The target is a bacterial molybdopterin adenylyltransferase.

Target sequence: MLRVGILTVSDRATAGVYEDRGGPAVRDFCEANLADHAGGWEPHSRVVPDEPPQIREAVLDLINEGCRLIIATGGTGPTARDVTPEAILPLLDKELPGFAEKMRADAWDEVPTAILARQACGVRGNALILTLPGSPKAIPQCLGAVWGAVPHCLKLIADNRPADV

Starting minibinder sequence: SFRRIVERLRERLGGDPELLRLLMYLMYFMDDPELDDIVDELEEAIAGDDPDEEEEDEYIDRLIEFARRYRRRQQQ

In silico complex, binder last:
């Protein structure tokens, strides 16, 4: 059983101003790409505001629930309210900058403003943490750019200790 | 994909690169149902072997107005 944390970082979705579409876009991608995963998979979903303490708490809660892959969307741009990287970077045991580099490089030819993305990606314990832009259209593009490495990374870190010890 | 949408926007907004950059930023970073719906409809209008430029221009107009409304709200 692969548990996948799906974290939406959005002041507006948390306030109920509009329906979260980022989380469902992640779930749809996982359904398409984990359908044949041995032992199955399940989503563990959270929606939090653009506040670093709540982002960190949600990531740690998802790790404590046994999530081995955590995908956070939103809060990765350059504005003052974009705080996801600042919340997540201190949690990482090892940063894996190649994920964000590949996502931006693949997007550059299509949508040059992707270069403004400040995605934090890395490992904490036996969990791989990826952060993405909030746009439902950008989410499958970013995940698709790096998905070839995700199952292998999860296999390599499987024997690491969970971070809640 | 973003490629076809951005290509159409460059053709339409060739004289206004700042609005083009704002739209590209919003489409990539913003999770907004109105924006998402317009982008989905424009993708459908671009797709296929018989594109309807009049329909595409309608959705491009809606994207432009979305970006203008967004900018006005940020200035308040």
């Amino acid at each position: 059983m692969l548990r996948v944390g799906i974290l939406t970082v959005s002041d507006r979705a948390t306030a109920g101003v509009y329906e979260d579409r980022g989380g469902p876009a992640v779930r749809d991608f996982c359904e398409a790409n984990l359908a044949d995963h041995a032992g199955g998979w399940e989503p563990h979903s959270r929606v939090v505001p653009d506040e670093p303490p709540q982002i960190r708490e949600a990531v740690l809660d998802l790790i404590n629930e046994g999530c081995r892959l955590i995908i956070a969307t939103g809060g990765t741009g350059p504005t003052a309210r974009d705080v996801t990287p600042e919340a997540i970077l201190p949690l990482l045991d090892k940063e894996l900058p190649g994920f964000a580099e590949k996502m931006r490089a693949d997007a550059w030819d299509e949508v040059p403003t992707a270069i403004l993305a400040r995605q934090a990606c890395g490992v904490r314990g036996n969990a791989l943490i990826l952060t993405l832009p909030g746009s439902p259209k950008a989410i499958p593009q970013c995940l698709g750019a790096v998905w070839g490495a995700v199952p292998h990374c999860l296999k390599l870190i499987a024997d690491n200790r969970p971070a809640d010890v | 994909s973003f490629r076809r949408i951005v290509e159409r926007l460059r053709e339409r907004l060739g004289g206004d690169p700042e609005l083009l950059r704002l739209l590209m930023y919003l489409m990539y970073f913003m999770d907004d149902p109105e924006l998402d719906d317009i982008v989905d409809e424009l993708e459908e209008a671009i797709a296929g072997d018989d594109p309807d430029e009049e329909e595409e221009d309608e959705y491009i107009d809606r994207l432009i107005e979305f970006a203008r409304r967004y900018r006005r709200r940020q200035q308040q």

All structures and binding effects described here are inferred by computation, not observed in experiments.

The first mutant has isoleucine in place of Met24 and methionine in place of Phe29, and shows a large predicted loss against the starting design, the initial reference. In that design, Met24 rests against the target's Pro112 and Thr113, and Phe29 against its Gly77, Leu116, Ala117 and Pro133. The mutant cannot be placed reliably on the target, so the effects of the two mutations remain unresolved.

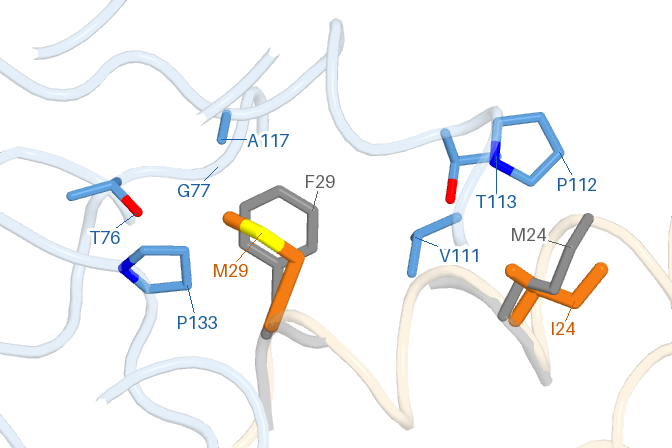
Isoleucine in place of Met24 and methionine in place of Phe29 near target Pro112, Thr113 and Ala117, with old side chains gray, new ones orange and target residues blue. Only one of the repeated predictions is pictured each time, with dashes for its possible hydrogen bonds; only those that persist from model to model count as bonds in the text.

Phenylalanine in place of Tyr28, with tyrosine in place of Met30, leaves predicted binding about the same. Phe28 keeps the tyrosine's contacts with the target's Ala107, Val111, Ala114, Pro133 and Ala138, and adds Cys142. Tyr30 hydrogen-bonds to target Arg12, which methionine only grazed. These additions bring no net benefit, and the reference stays.

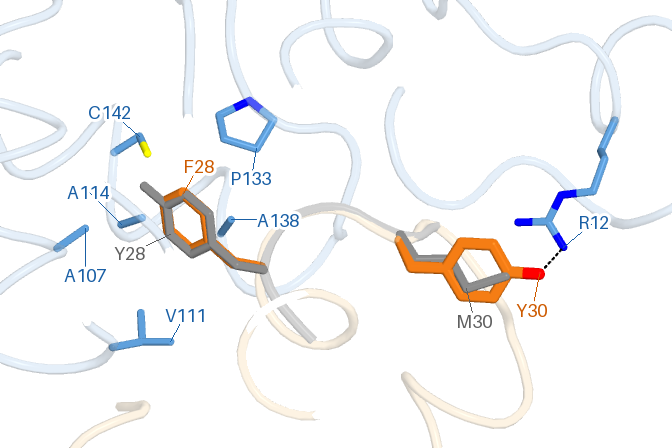
Phenylalanine in place of Tyr28 and tyrosine in place of Met30, with target Arg12, Val111, Ala114 and Cys142.

Lysine in place of Ile5, tyrosine in place of Met27, glutamate in place of Asp31 and leucine in place of Asp37 are together predicted to weaken binding greatly. No dependable complex emerges. Leucine cannot reproduce Asp37's salt bridge to target Arg21, and the longer glutamate may disturb Asp31's hydrogen bonds to the backbone of target Arg21 and Gly22.

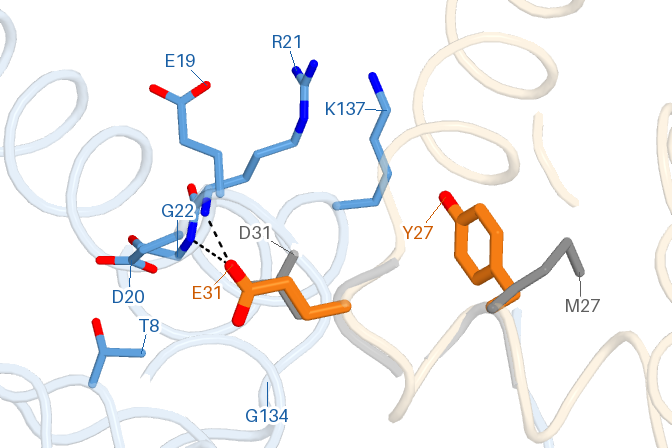
Glutamate in place of Asp31 and tyrosine in place of Met27, with target Asp20, Arg21, Gly22 and Gly134.

Methionine in place of the binder's Arg21, with phenylalanine in place of Tyr28, gives a predicted gain, and this mutant becomes the reference. Binder position 21 only brushes target Thr113 before and after. Phe28 again reaches target Cys142, and a ring without a hydroxyl plausibly suits this nonpolar pocket. However, the same mutation brought no gain alongside Tyr30, so it cannot take sole credit.

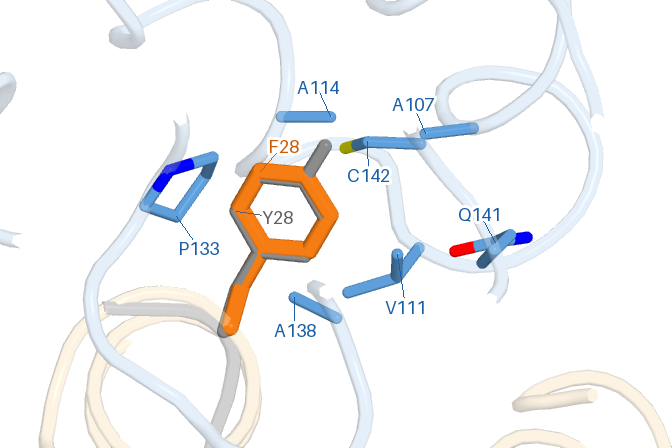
Phenylalanine in place of Tyr28 among target Ala107, Val111, Ala114, Pro133, Ala138 and Cys142.

With valine in place of Ser1, arginine in place of Val6, threonine in place of Phe28 and methionine in place of Pro33, the predicted effect is strongly negative. The binding geometry becomes uncertain. Threonine is probably too small and polar for the Phe28 pocket, and valine lacks the hydroxyl with which Ser1 can hydrogen-bond to target Glu110.

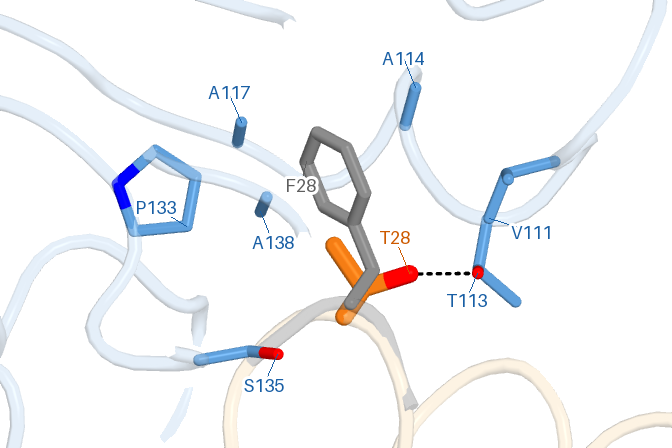
Threonine in place of Phe28, with target Val111, Ala114, Pro133 and Ala138.

Leucine in place of Phe2, phenylalanine in place of Met24, serine in place of Met27 and lysine in place of Glu43 are expected to reduce affinity sharply. Positions 24 and 27 keep their contacts, so the other mutations are likelier causes. Phe2 lies against the target's Glu110, Val111, Lys137, Ala138 and Gln141, whereas leucine only skims Glu110. The charge reversal at position 43 removes a salt bridge to target Lys137.

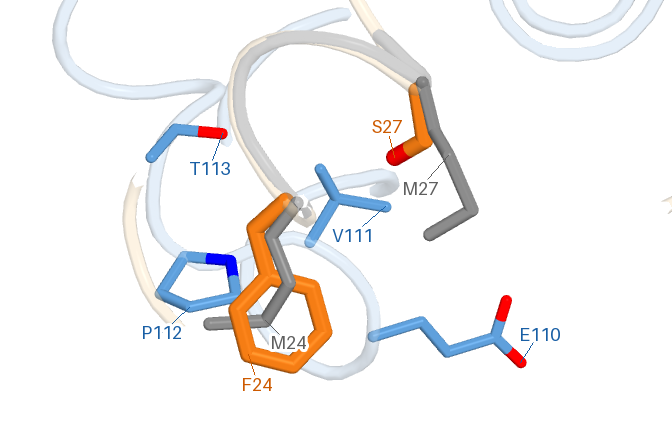
Phenylalanine in place of Met24 and serine in place of Met27, with target Val111, Pro112 and Thr113.

The next mutant carries isoleucine in place of Val6, glycine in place of Met21, tryptophan in place of Phe29 and threonine in place of Asp31. It shows a large predicted loss and no trustworthy placement. Tryptophan may be too bulky for the site beside target Thr76, Gly77, Leu116 and Ala117, while glycine could destabilize the binder's second helix.

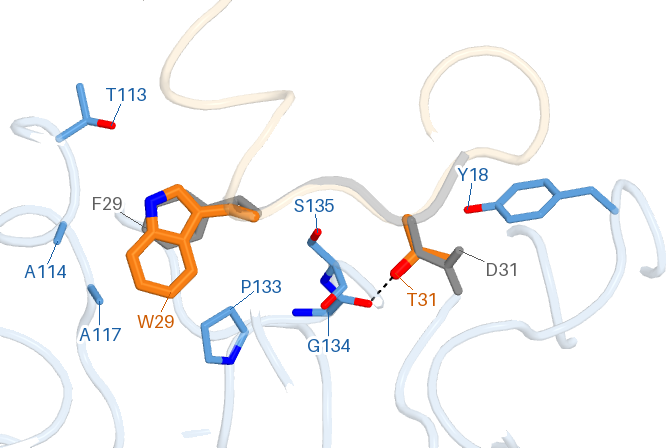
Tryptophan in place of Phe29 and threonine in place of Asp31, with target Tyr18, Ala117, Pro133 and Gly134.

Histidine in place of Phe2, with phenylalanine in place of Arg10, has a strongly negative predicted effect. Of the phenyl ring's target partners, the smaller, more polar histidine retains only Lys137, and the backbone hydrogen bond to target Glu110 disappears. Position 10 gives up only a marginal contact with target Pro112, which suggests that position 2 matters more.

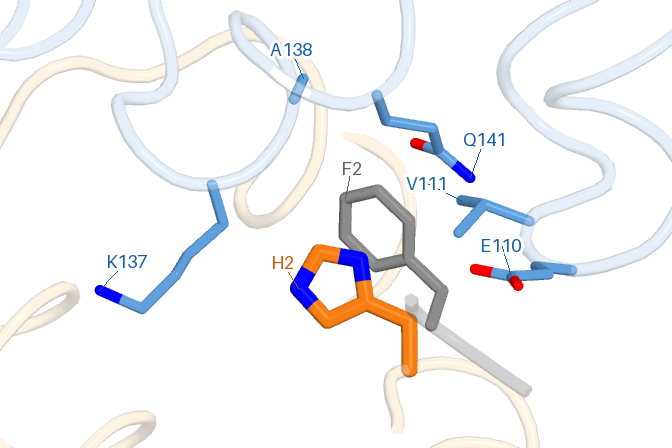
Histidine in place of Phe2, with target Glu110, Val111, Lys137, Ala138 and Gln141.

Asparagine in place of both Asp31 and Asp57 is predicted to strengthen binding, and the mutant becomes the reference. Asp31, in a binder loop, sits close to the like charge of target Asp20. The neutral, similarly sized Asn31 hydrogen-bonds to Asp20 and keeps the bonds to the backbone of target Arg21 and Gly22. Relief of repulsion is the likely explanation, although the mutation at position 57, away from the interface, may contribute.

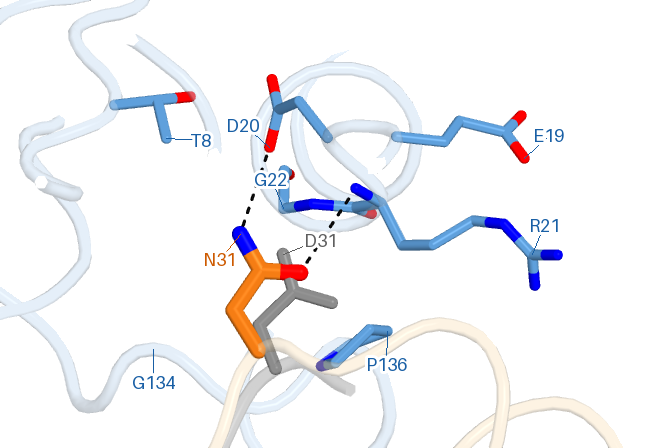
Asparagine in place of Asp31, with target Asp20, Arg21, Gly22 and Gly134.

Glutamine in place of Arg8 and serine in place of Asp36 produce no appreciable predicted change, and neither is kept. Position 8 makes no lasting contact with the target. Serine gives up Asp36's salt bridges to target Arg21 and Lys137, but the binder's Glu43 regains its bridge to Lys137, perhaps compensating.

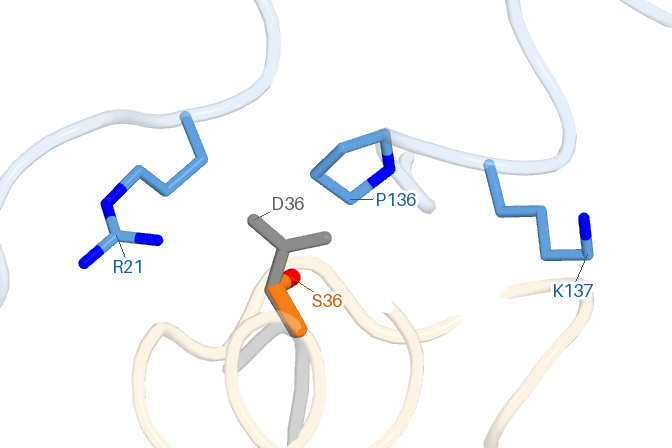
Serine in place of Asp36, with target Arg21, Pro136 and Lys137.

Asparagine in place of Ser1, isoleucine in place of Met24, methionine in place of Pro33 and tyrosine in place of Glu43 give a large predicted loss. Isoleucine makes only glancing contact with target Pro112 and Thr113, and the backbone hydrogen bonds from binder positions 24 and 25 to Thr113 vanish. Branching near the backbone may fit poorly here. Position 1 also loses target Glu110, and position 33 loses target Tyr18.

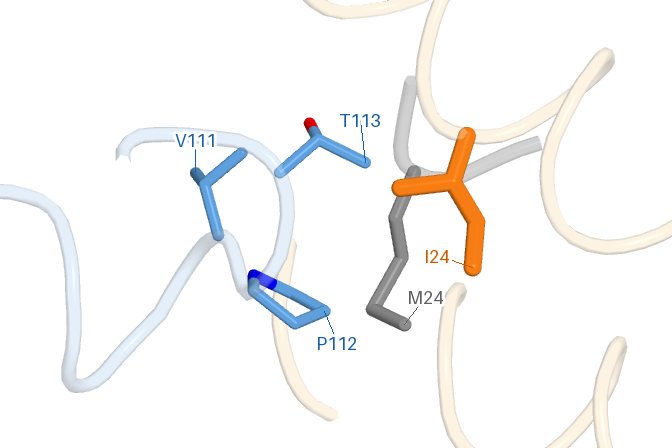
Isoleucine in place of Met24, with target Val111, Pro112 and Thr113.

Leucine in place of Tyr25, with glutamine in place of Asp36, is expected to reduce affinity. Leucine still touches target Thr113, but the backbone hydrogen bond to it is gone. Glutamine keeps contact with target Pro136 while losing the salt bridges to Arg21 and Lys137. Since serine lost those bridges without a net penalty, position 25 or the larger glutamine may be responsible.

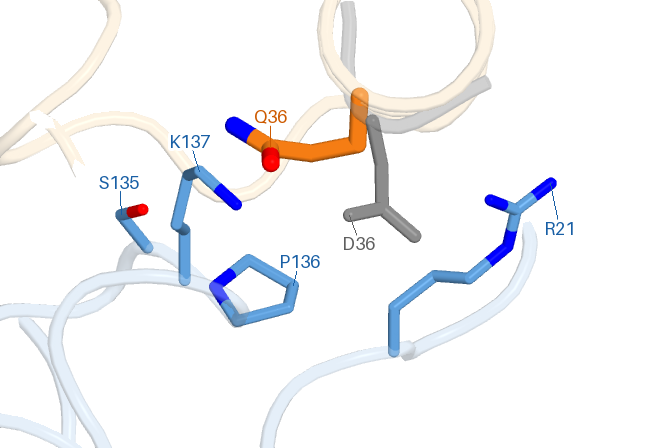
Glutamine in place of Asp36, with target Arg21, Ser135, Pro136 and Lys137.

For leucine in place of both Met24 and Tyr25, tyrosine in place of Asn31 and isoleucine in place of Pro33, the predicted effect is strongly negative. The modelled complex is too uncertain to assign contacts. Tyrosine may not fit where Asn31 bonds to target Asp20, Arg21 and Gly22, and replacing Pro33 could alter the start of the third helix, beside target Tyr18.

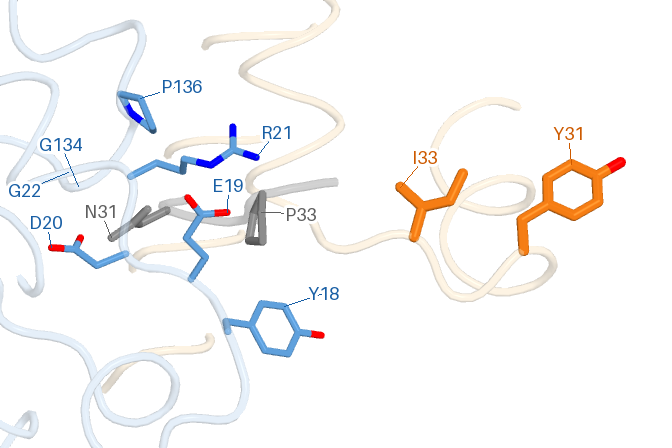
Tyrosine in place of Asn31 and isoleucine in place of Pro33, overlaid on the reference pose, with target Tyr18, Asp20, Arg21 and Gly22.

Asparagine in place of Phe2, threonine in place of Val6, histidine in place of Phe28 and glutamate in place of Asp36 are predicted to weaken binding substantially. Asn2 retains only a faint contact with target Glu110, His28 no longer reaches target Ala107 or Cys142, and Glu36 forms no salt bridge. New hydrogen bonds, from Thr6 to the backbone of target Glu110 and from the His28 backbone to target Ser135, apparently cannot replace the lost nonpolar packing.

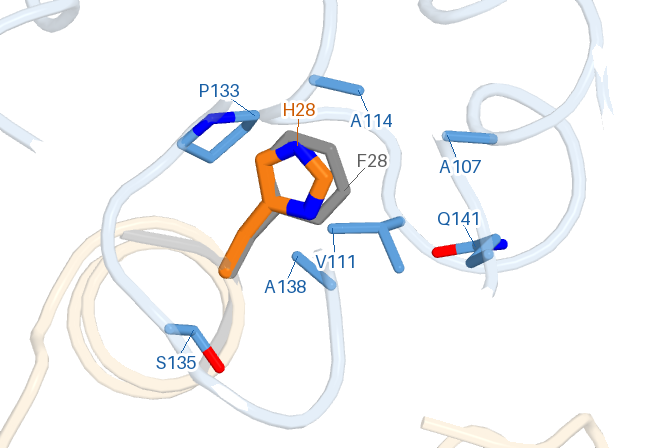
Histidine in place of Phe28, with target Ala107, Val111, Ala114, Ser135 and Ala138.

With isoleucine in place of Met30 and alanine in place of Glu55, predicted affinity is essentially unchanged, and the reference stays. Both side chains at position 30 only graze the target's Arg12, Gly134, Ser135 and Pro136, and position 55 lies outside the interface.

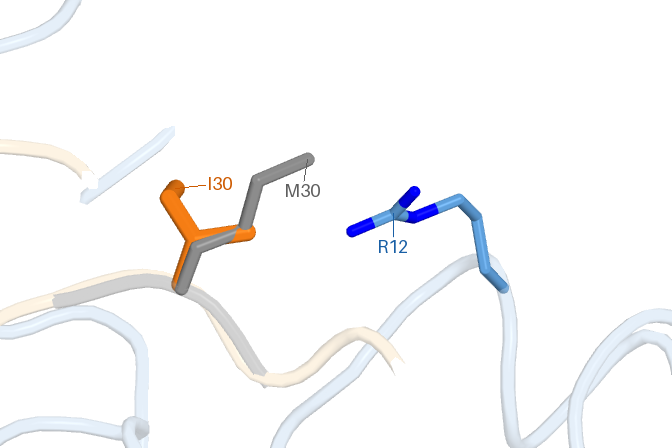
Isoleucine in place of Met30, beside target Arg12.

Isoleucine in place of Leu23, leucine in place of Met24, serine in place of Met30 and aspartate in place of Glu43 are expected to enhance affinity, and all are carried forward. Leu24 preserves the contacts with target Pro112 and Thr113, and Asp43 forms a salt bridge to target Lys137, which Glu43 merely touched in the reference. Positions 23 and 30 make little or no contact. The binder loop changes partners: Asn31 hydrogen-bonds to target Ser10 instead of Asp20, Asp32 bonds to target Tyr18, and Phe29 loses its backbone bonds to target Gly134 and Ser135. No single mutation can be credited.

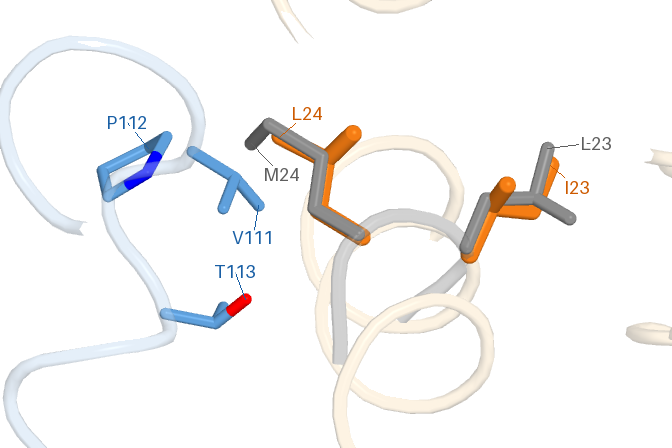
Leucine in place of Met24 and isoleucine in place of Leu23, with target Val111, Pro112 and Thr113.

This mutant is the best design overall, with a confidently modelled interface and a large predicted gain over the start. It carries Met21, Ile23, Leu24, Phe28, Ser30, Asn31, Asp43 and Asn57.

Final sequence: SFRRIVERLRERLGGDPELLMLILYLMFFSNDPELDDIVDELDEAIAGDDPDEEEENEYIDRLIEFARRYRRRQQQ

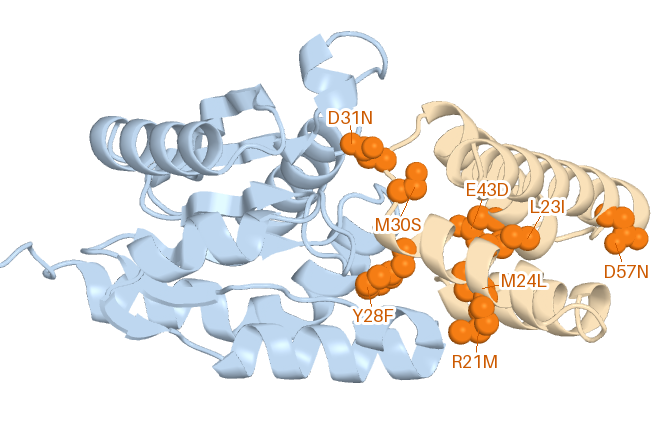
The final complex, with the target pale blue, the binder pale orange and side chains that differ from the start as orange spheres.

Although every mutant combines several changes, the predictions favor phenylalanine at three binder positions: 2, against target Val111, Lys137, Ala138 and Gln141; 28, in the pocket containing target Ala107, Ala114 and Cys142; and 29, beside target Gly77, Leu116 and Ala117. They also favor leucine or methionine at 24, followed by Tyr25, with both backbones bonded to target Thr113. On the polar side, they favor a small neutral amide at 31, proline at 33 against target Tyr18, and acidic residues at 37 and 43 facing target Arg21 and Lys137. Position 30 tolerates varied side chains, and Asp36 can give way to serine.

The predictions argue against smaller or more polar replacements for the three phenylalanines, tryptophan at 29, isoleucine at 24, leucine at 25, an acidic or bulky residue near target Asp20, and a positive charge facing target Lys137.